# Side-chain replacements in a minibinder against TsaE

The binder covered a largely helical patch of its target, where acidic and aromatic side chains lay beside loops bearing glycines and lysines. The target was the tRNA threonylcarbamoyladenosine biosynthesis protein TsaE from Elusimicrobiota, and the 75-residue minibinder met it with two helices. Every structure and effect described here was computed rather than measured.

Target sequence: MAKNKKLNTRVSNIFETSSAEQTRKIGGEFSKLLKKGDIIFLKGDLGSGKTTFTQGVVNAFGNKGFARSSSFMLVCEYSGANAADKLFHLDLYRLSQATVWDIGIEEYIYGDNISIIEWADRLVGVKPNWLVEMEYVGDNNRKITIECVK

Starting binder: SMTPEERALVEEILRKVKRAAYEAAKELKMYQGMYAAGQGDPAEVLRKIATTKEIEKVLRALIALLDEVLDANDQ

Folding the sequences together gives this model.
Amino acid sequence: MAKNKKLNTRVSNIFETSSAEQTRKIGGEFSKLLKKGDIIFLKGDLGSGKTTFTQGVVNAFGNKGFARSSSFMLVCEYSGANAADKLFHLDLYRLSQATVWDIGIEEYIYGDNISIIEWADRLVGVKPNWLVEMEYVGDNNRKITIECVK
Amino acid sequence: SMTPEERALVEEILRKVKRAAYEAAKELKMYQGMYAAGQGDPAEVLRKIATTKEIEKVLRALIALLDEVLDANDQ
């Protein structure tokens, strides 16, 4: 129960996981709260479980979770069961605050689609709906902090 | 302080401005693709890219301002 507690949108929610499967499960539960147009900033160092968490979100979002890569792996597009429902996963690591706008990023983050954005410090002036912070805490253990920013 | 009605109006304007930024980003990508493919007059396509980027800058500034207004009046 404690590892699978329900997300409370009024406060930060902290989860501790001890396996990739538990991390994916938390991502899946989080996905159920997402609405059209939601922007998610996903933070964490390498090895913190961001990819595993994202897999959980994508798997719960829709059909098969097949990715379409564009712009050399900067943007992955996932379709839900309804073909009009889109989720974008953006990794902005290789961009700067000056160059991030050159890829037409507003198409992914503004509109009716859901976007999960890594390295979102490149997006000065963009306010997220959700902040997710991933921390490596040893071995297979991760700490996941989820906050509704609105 | 902001009334619920005033807040709803600002939020509606913000949604419209975000929609405009979305559409401008789609146009930017279309013109960038045209330039890369050698389609159309290159000078005209480059001018469209530049104009669209300037429109995006204005829209981003407006979004940031509207977000600030909402944050200052968060009730």

Residues belong to the binder unless marked as the target's. Each mutant was made from the best design so far, and its replacements were carried forward only where stated.

1. Carrying A to H at position 25, K to R at 26 and D to A at 71, the modelled complex appeared far less stable than the starting one. In the first helix, A25 had rested against target G104, E106 and E107, and K26 against target E107. In the second, D71 had paired with target K127. The mutant could not be placed reliably; crowding by histidine was one possible cause.

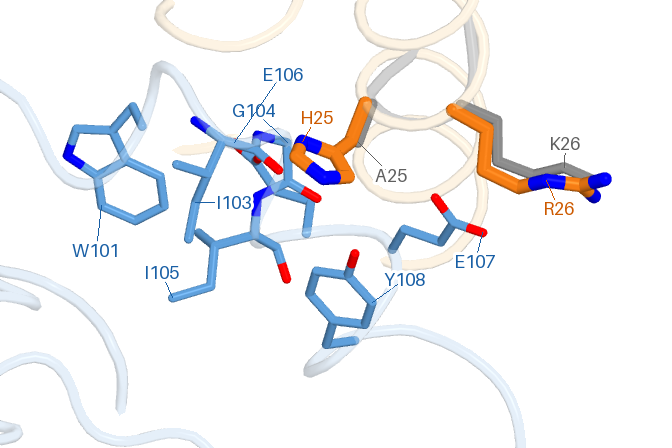
A to H at 25 and K to R at 26, overlaid on the earlier pose near target G104, E106 and E107, with old side chains gray, new ones orange and target residues blue. Dashes in these pictures mark polar contacts in a single prediction; some don't hold up in repeat predictions, and the text doesn't count them.

2. After A to G at position 25 alone, predicted binding fell below that of the starting design. The replacement removed the methyl group that had touched target G104, E106 and E107, and glycine generally destabilizes helices. No dependable pose emerged to clarify the cause.

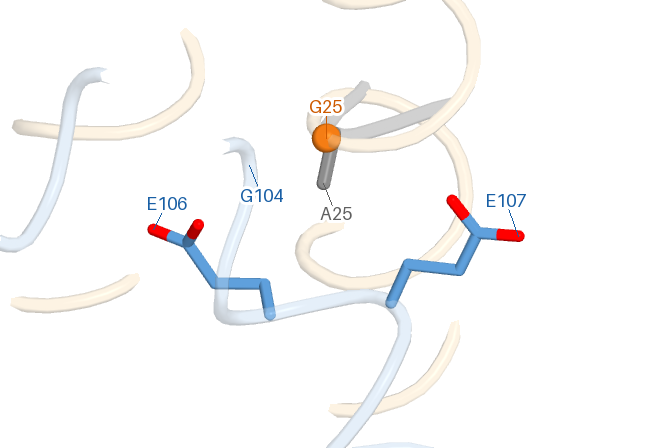
A to G at 25, overlaid on the earlier pose beside target G104, E106 and E107.

3. K to Q at position 18, Y to R at 22 and V to M at 58 brought a large predicted loss in affinity. K18 had leaned on target Y110, and Y22 on target E107, Y110 and G111, while V58 had no consistent partner. The mutant's placement was uncertain, and no single replacement could be blamed.

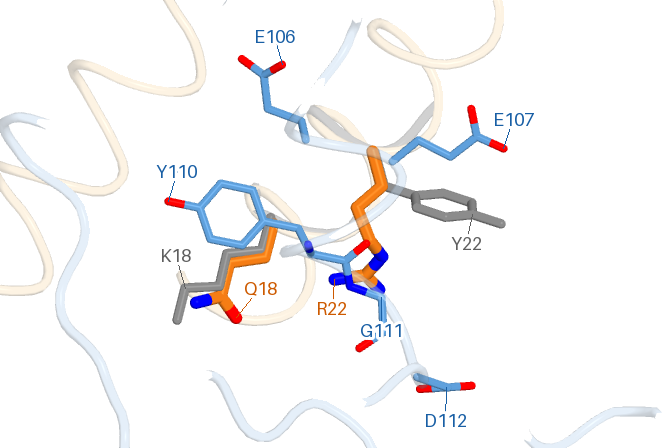
Y to R at 22 and K to Q at 18, overlaid on the earlier pose near target E107, Y110 and G111.

4. With A to G at position 25 and E to L at 56, the binder far outperformed the starting design in the model, and both replacements were kept. G25 only grazed the target. E56 had sat near the equally negative target E106, whereas L56 packed against it. Since G25 alone had been unfavorable, exchanging repulsion for packing probably drove the gain, perhaps helped by the room glycine left.

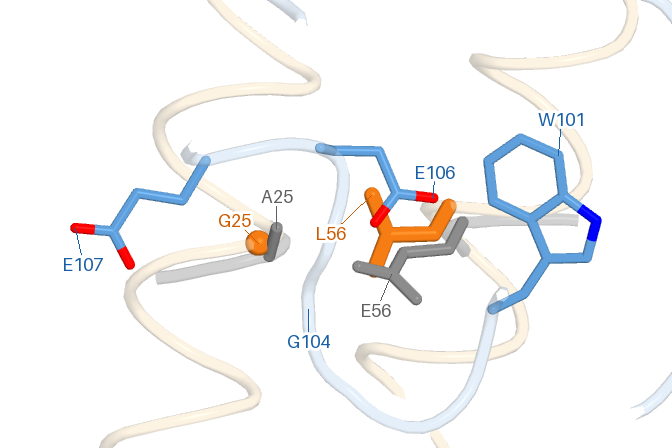
A to G at 25 and E to L at 56, with target G104, E106 and E107.

5. Carrying R to S at position 19, Y to K at 22 and D to E at 67, the modelled complex appeared more stable than with the best design so far, and all three were kept. S19 gave up a salt bridge to target D112, while E67 preserved one to target K150. Like the tyrosine, K22 lay against target E107 and Y110, but it added hydrogen bonds to their backbones and to target N113, a plausible source of the gain.

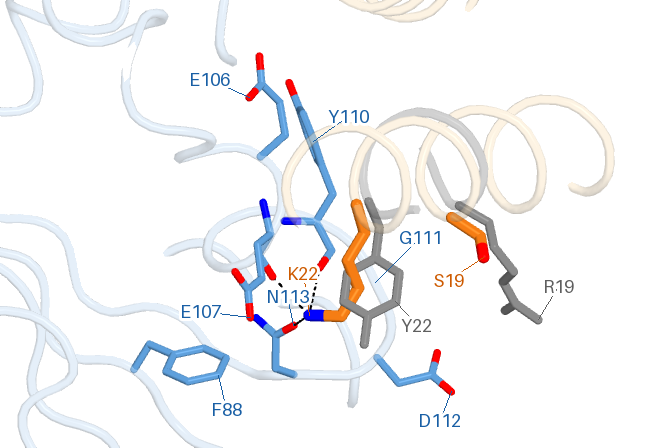
Y to K at 22 and R to S at 19, with target E107, Y110, D112 and N113.

6. After K to I at position 26, Q to M at 32 and L to K at 56, predicted binding dropped far below the best design so far. I26 lost touch with target E107, and M32 could not keep glutamine's hydrogen bond to the backbone of target D102. K56 gained a salt bridge to target E106 and a hydrogen bond to the backbone of target W101, which apparently did not compensate.

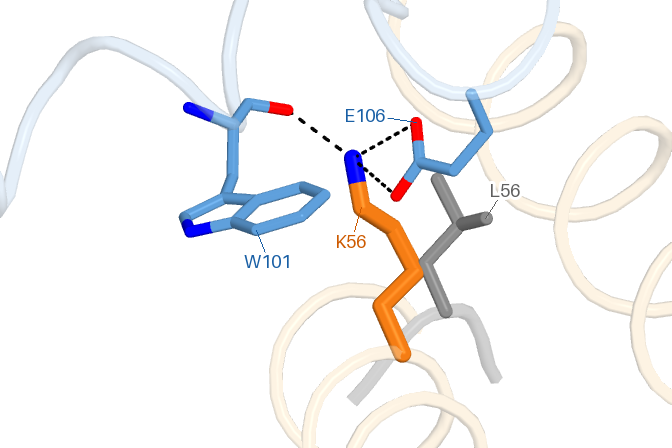
L to K at 56, with target W101 and E106.

7. G to S at position 25 gave a large computed loss in affinity against the best design so far. Where glycine had barely reached, serine pressed on target G104, E106 and E107 and hydrogen-bonded to the target backbone. However, K22 lost its bond to target E107 and A21 its packing on target Y110, suggesting that even this small addition disturbed the fit.

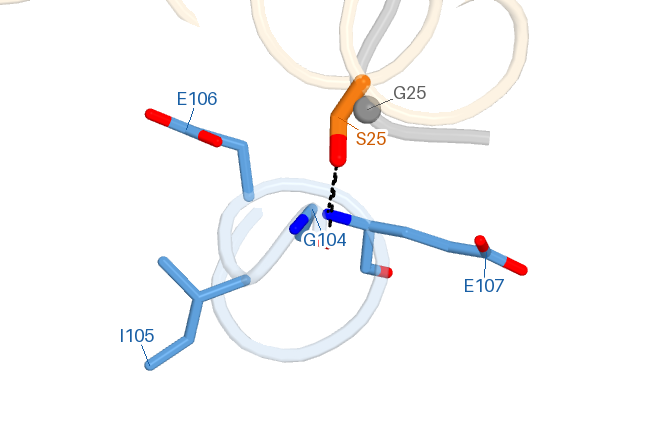
G to S at 25, with target G104, E106 and E107.

8. With R to K at position 60, the binder was predicted to underperform the best design so far. Lysine retained the packing on target W101 and the salt bridge to target E106, although E67 lost its link to target K150. The local contacts did not explain the loss; arginine's broad, flat tip may have suited the ring and carboxylate better.

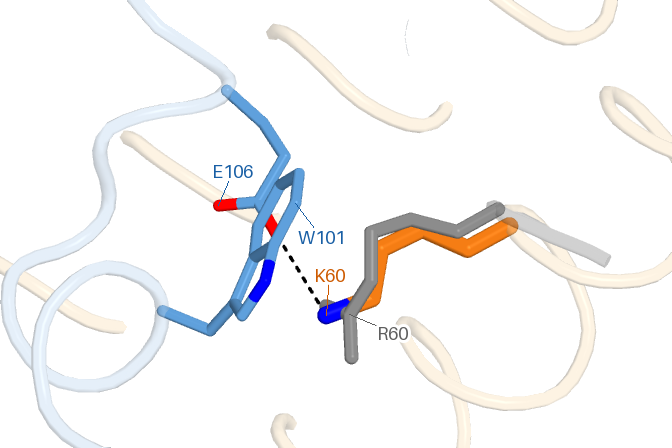
R to K at 60, with target W101 and E106.

9. Carrying K to Y at position 22 and E to D at 67, the computed complex appeared less stable than with the best design so far. D67 still paired with target K150, but Y22 offered packing without lysine's hydrogen bonds. Because S19 remained, it was unlikely to explain the whole gain of mutant 5.

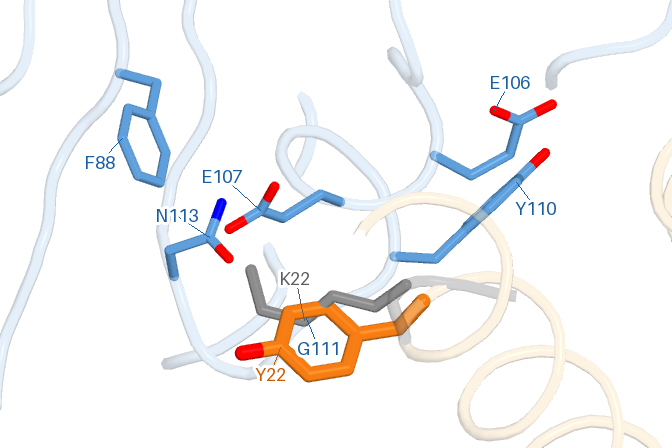
K to Y at 22, with target E107, Y110, G111 and N113.

10. After K to S at position 22, predicted binding rose above the best design so far, and the serine was kept. It still touched target E107 and Y110, but of lysine's hydrogen bonds it retained only the one to the backbone of target E107. R60 also gained packing on target E106. A short side chain may have made that backbone bond at less cost in flexibility.

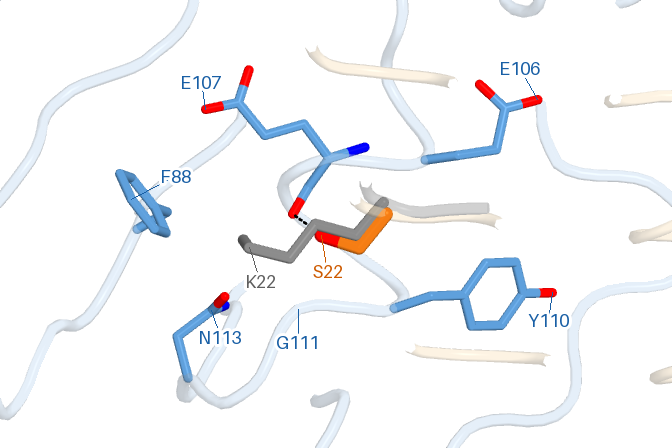
K to S at 22, with target E107, Y110 and N113.

11. A to L at position 21, K to R at 26 and A to E at 64 meant an expected loss in affinity against the best design so far. L21 pressed on target E106 and Y110, which alanine had only brushed. R26 added a salt bridge to target E107, and E64 newly reached target G125. Yet S22 lost its packing on target Y110, so the added bulk may have shifted the helix.

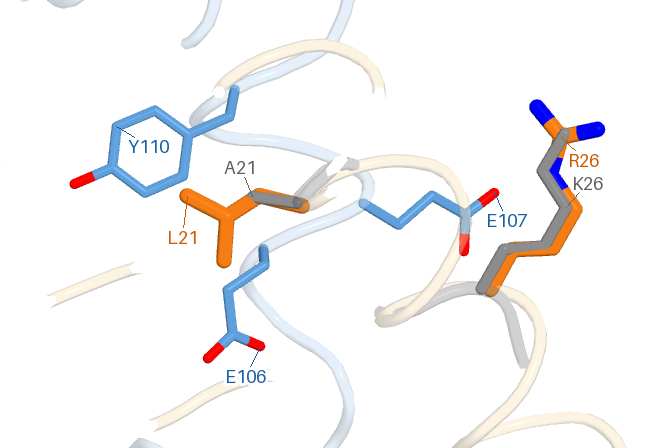
A to L at 21 and K to R at 26, with target E106, E107 and Y110.

12. With A to G at position 21 and L to G at 28, the modelled binder fell far short of the best design so far. G21 made only faint contact, and G28 lost leucine's hold on target G104. Two more glycines may also have loosened a helix that already contained G25.

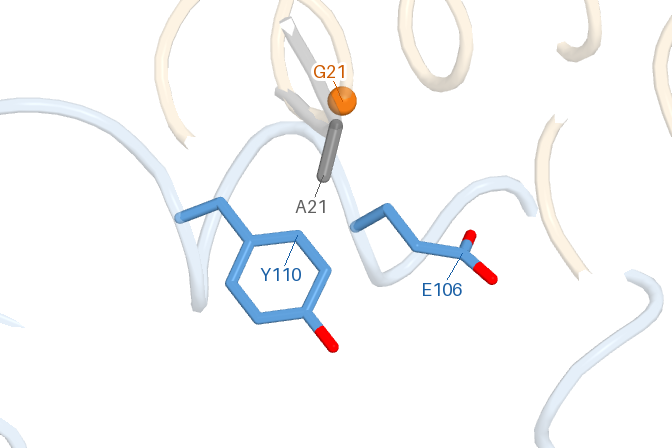
A to G at 21, with target E106 and Y110.

13. Carrying R to Y at position 60, the predicted complex appeared far less stable than with the best design so far. Arginine had lain against target W101 and E106 and balanced the latter's charge, something neutral tyrosine could not do. That was a likely cause, though the mutant had no trustworthy pose.

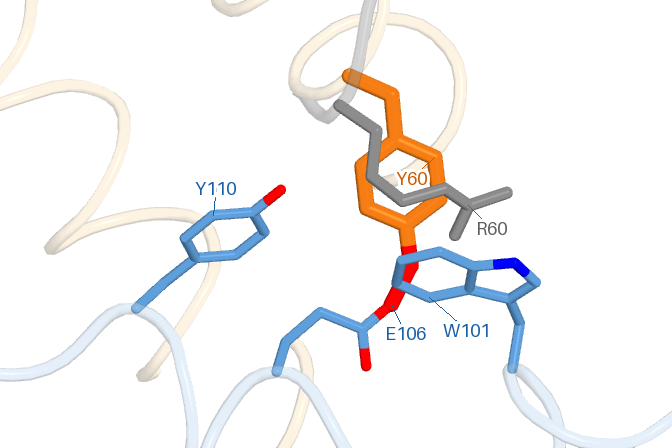
R to Y at 60, with target W101, E106 and Y110.

14. After K to A at position 26 and R to P at 60, computed binding moved sharply downward from the best design so far. A26 still touched target E107, but P60 met target Y110 instead of target W101 and E106. The missing salt bridge and proline's tendency to break helices could both have contributed.

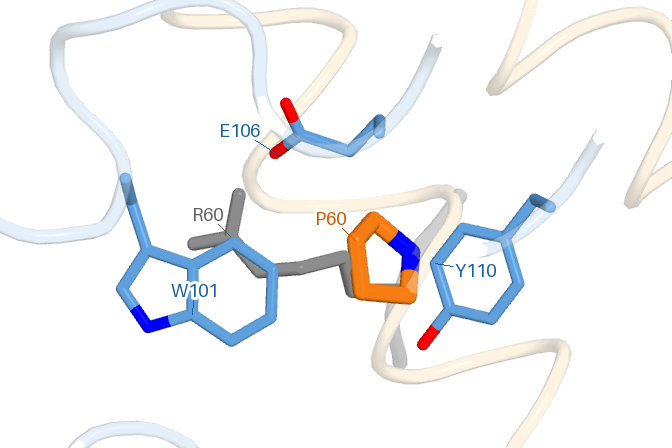
R to P at 60, with target W101, E106 and Y110.

15. D to E at position 71 made no real difference to predicted affinity, and the best design so far stood. Glutamate kept the salt bridge to target K127 and added packing against it, suggesting that either acid had enough reach.

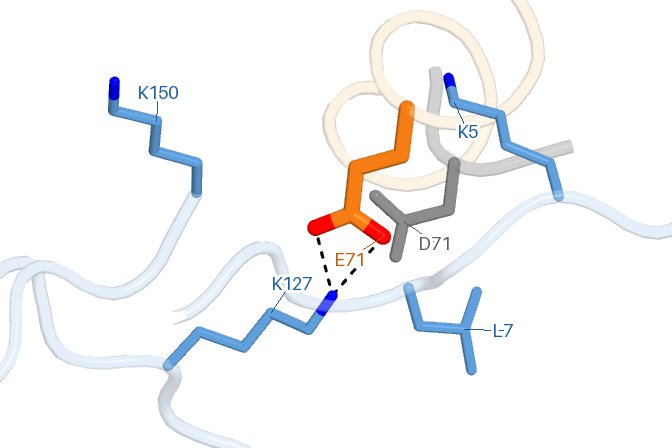
D to E at 71, with target K127 and K150.

16. With A to L at position 21 alone, the binder greatly underperformed the best design so far in the model. Leucine again pressed on target E106 and Y110, while R60 and S22 respectively lost their packing on those residues, consistent with crowding. The milder loss in mutant 11 suggested that its other replacements had partly compensated.

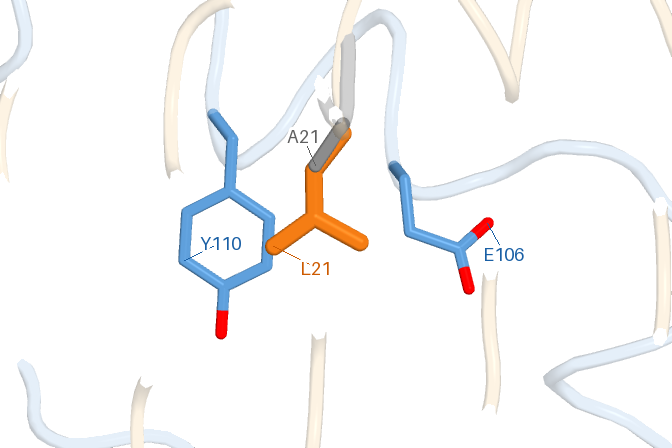
A to L at 21, with target E106 and Y110.

17. Carrying E to D at position 67, the modelled complex appeared about as stable as with the best design so far, and E67 stayed. Glutamate had only skimmed target K127, whereas aspartate formed a salt bridge to target K150. This tolerance pointed to position 22 as the likelier cause of the loss in mutant 9.

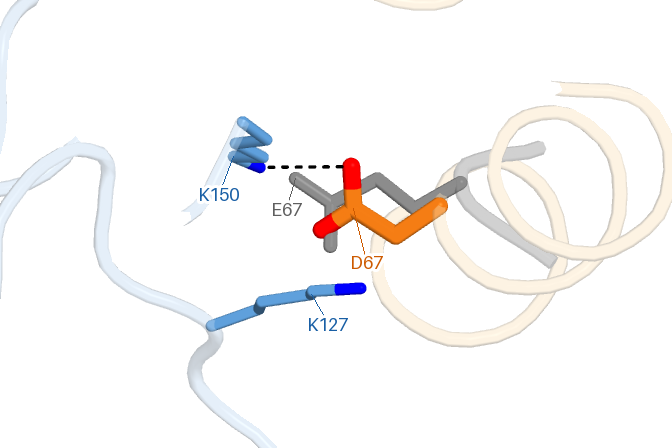
E to D at 67, with target K127 and K150.

The best design overall was mutant 10, which had a confidently modelled interface and was predicted to bind far better than the start. It carried R to S at position 19, Y to S at 22, A to G at 25, E to L at 56 and D to E at 67.

Final binder: SMTPEERALVEEILRKVKSAASEAGKELKMYQGMYAAGQGDPAEVLRKIATTKEILKVLRALIALLEEVLDANDQ

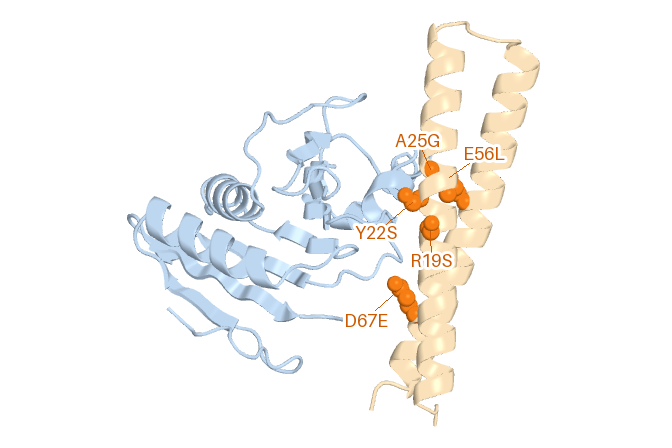
The whole final complex, with the target pale blue, the binder pale orange and side chains that differ from the start as orange spheres.

The predictions favored a binder that fitted closely around target E106 and E107. On the second helix, that meant arginine at 60 against target W101 and E106, where even lysine fell short, and leucine rather than an acid at 56. On the first helix, it meant small side chains: alanine at 21, a hydrogen-bonding serine at 22 and glycine at 25, the last favored only alongside L56.

Around this center, K29, K53 and D71 formed salt bridges with target E107, D102 and K127 respectively, and Q32 bonded to the backbone of target D102. K18 and I63 covered target Y110, K26 met target E107, and L28 met target G104, although the individual worth of these contacts was not established. Either acid served at 67 and 71. The predictions argued against bulk at 21, enlarging G25 once L56 was present, glycines at both 21 and 28, and giving up R60. Added contacts often brought no predicted benefit when neighboring ones were lost.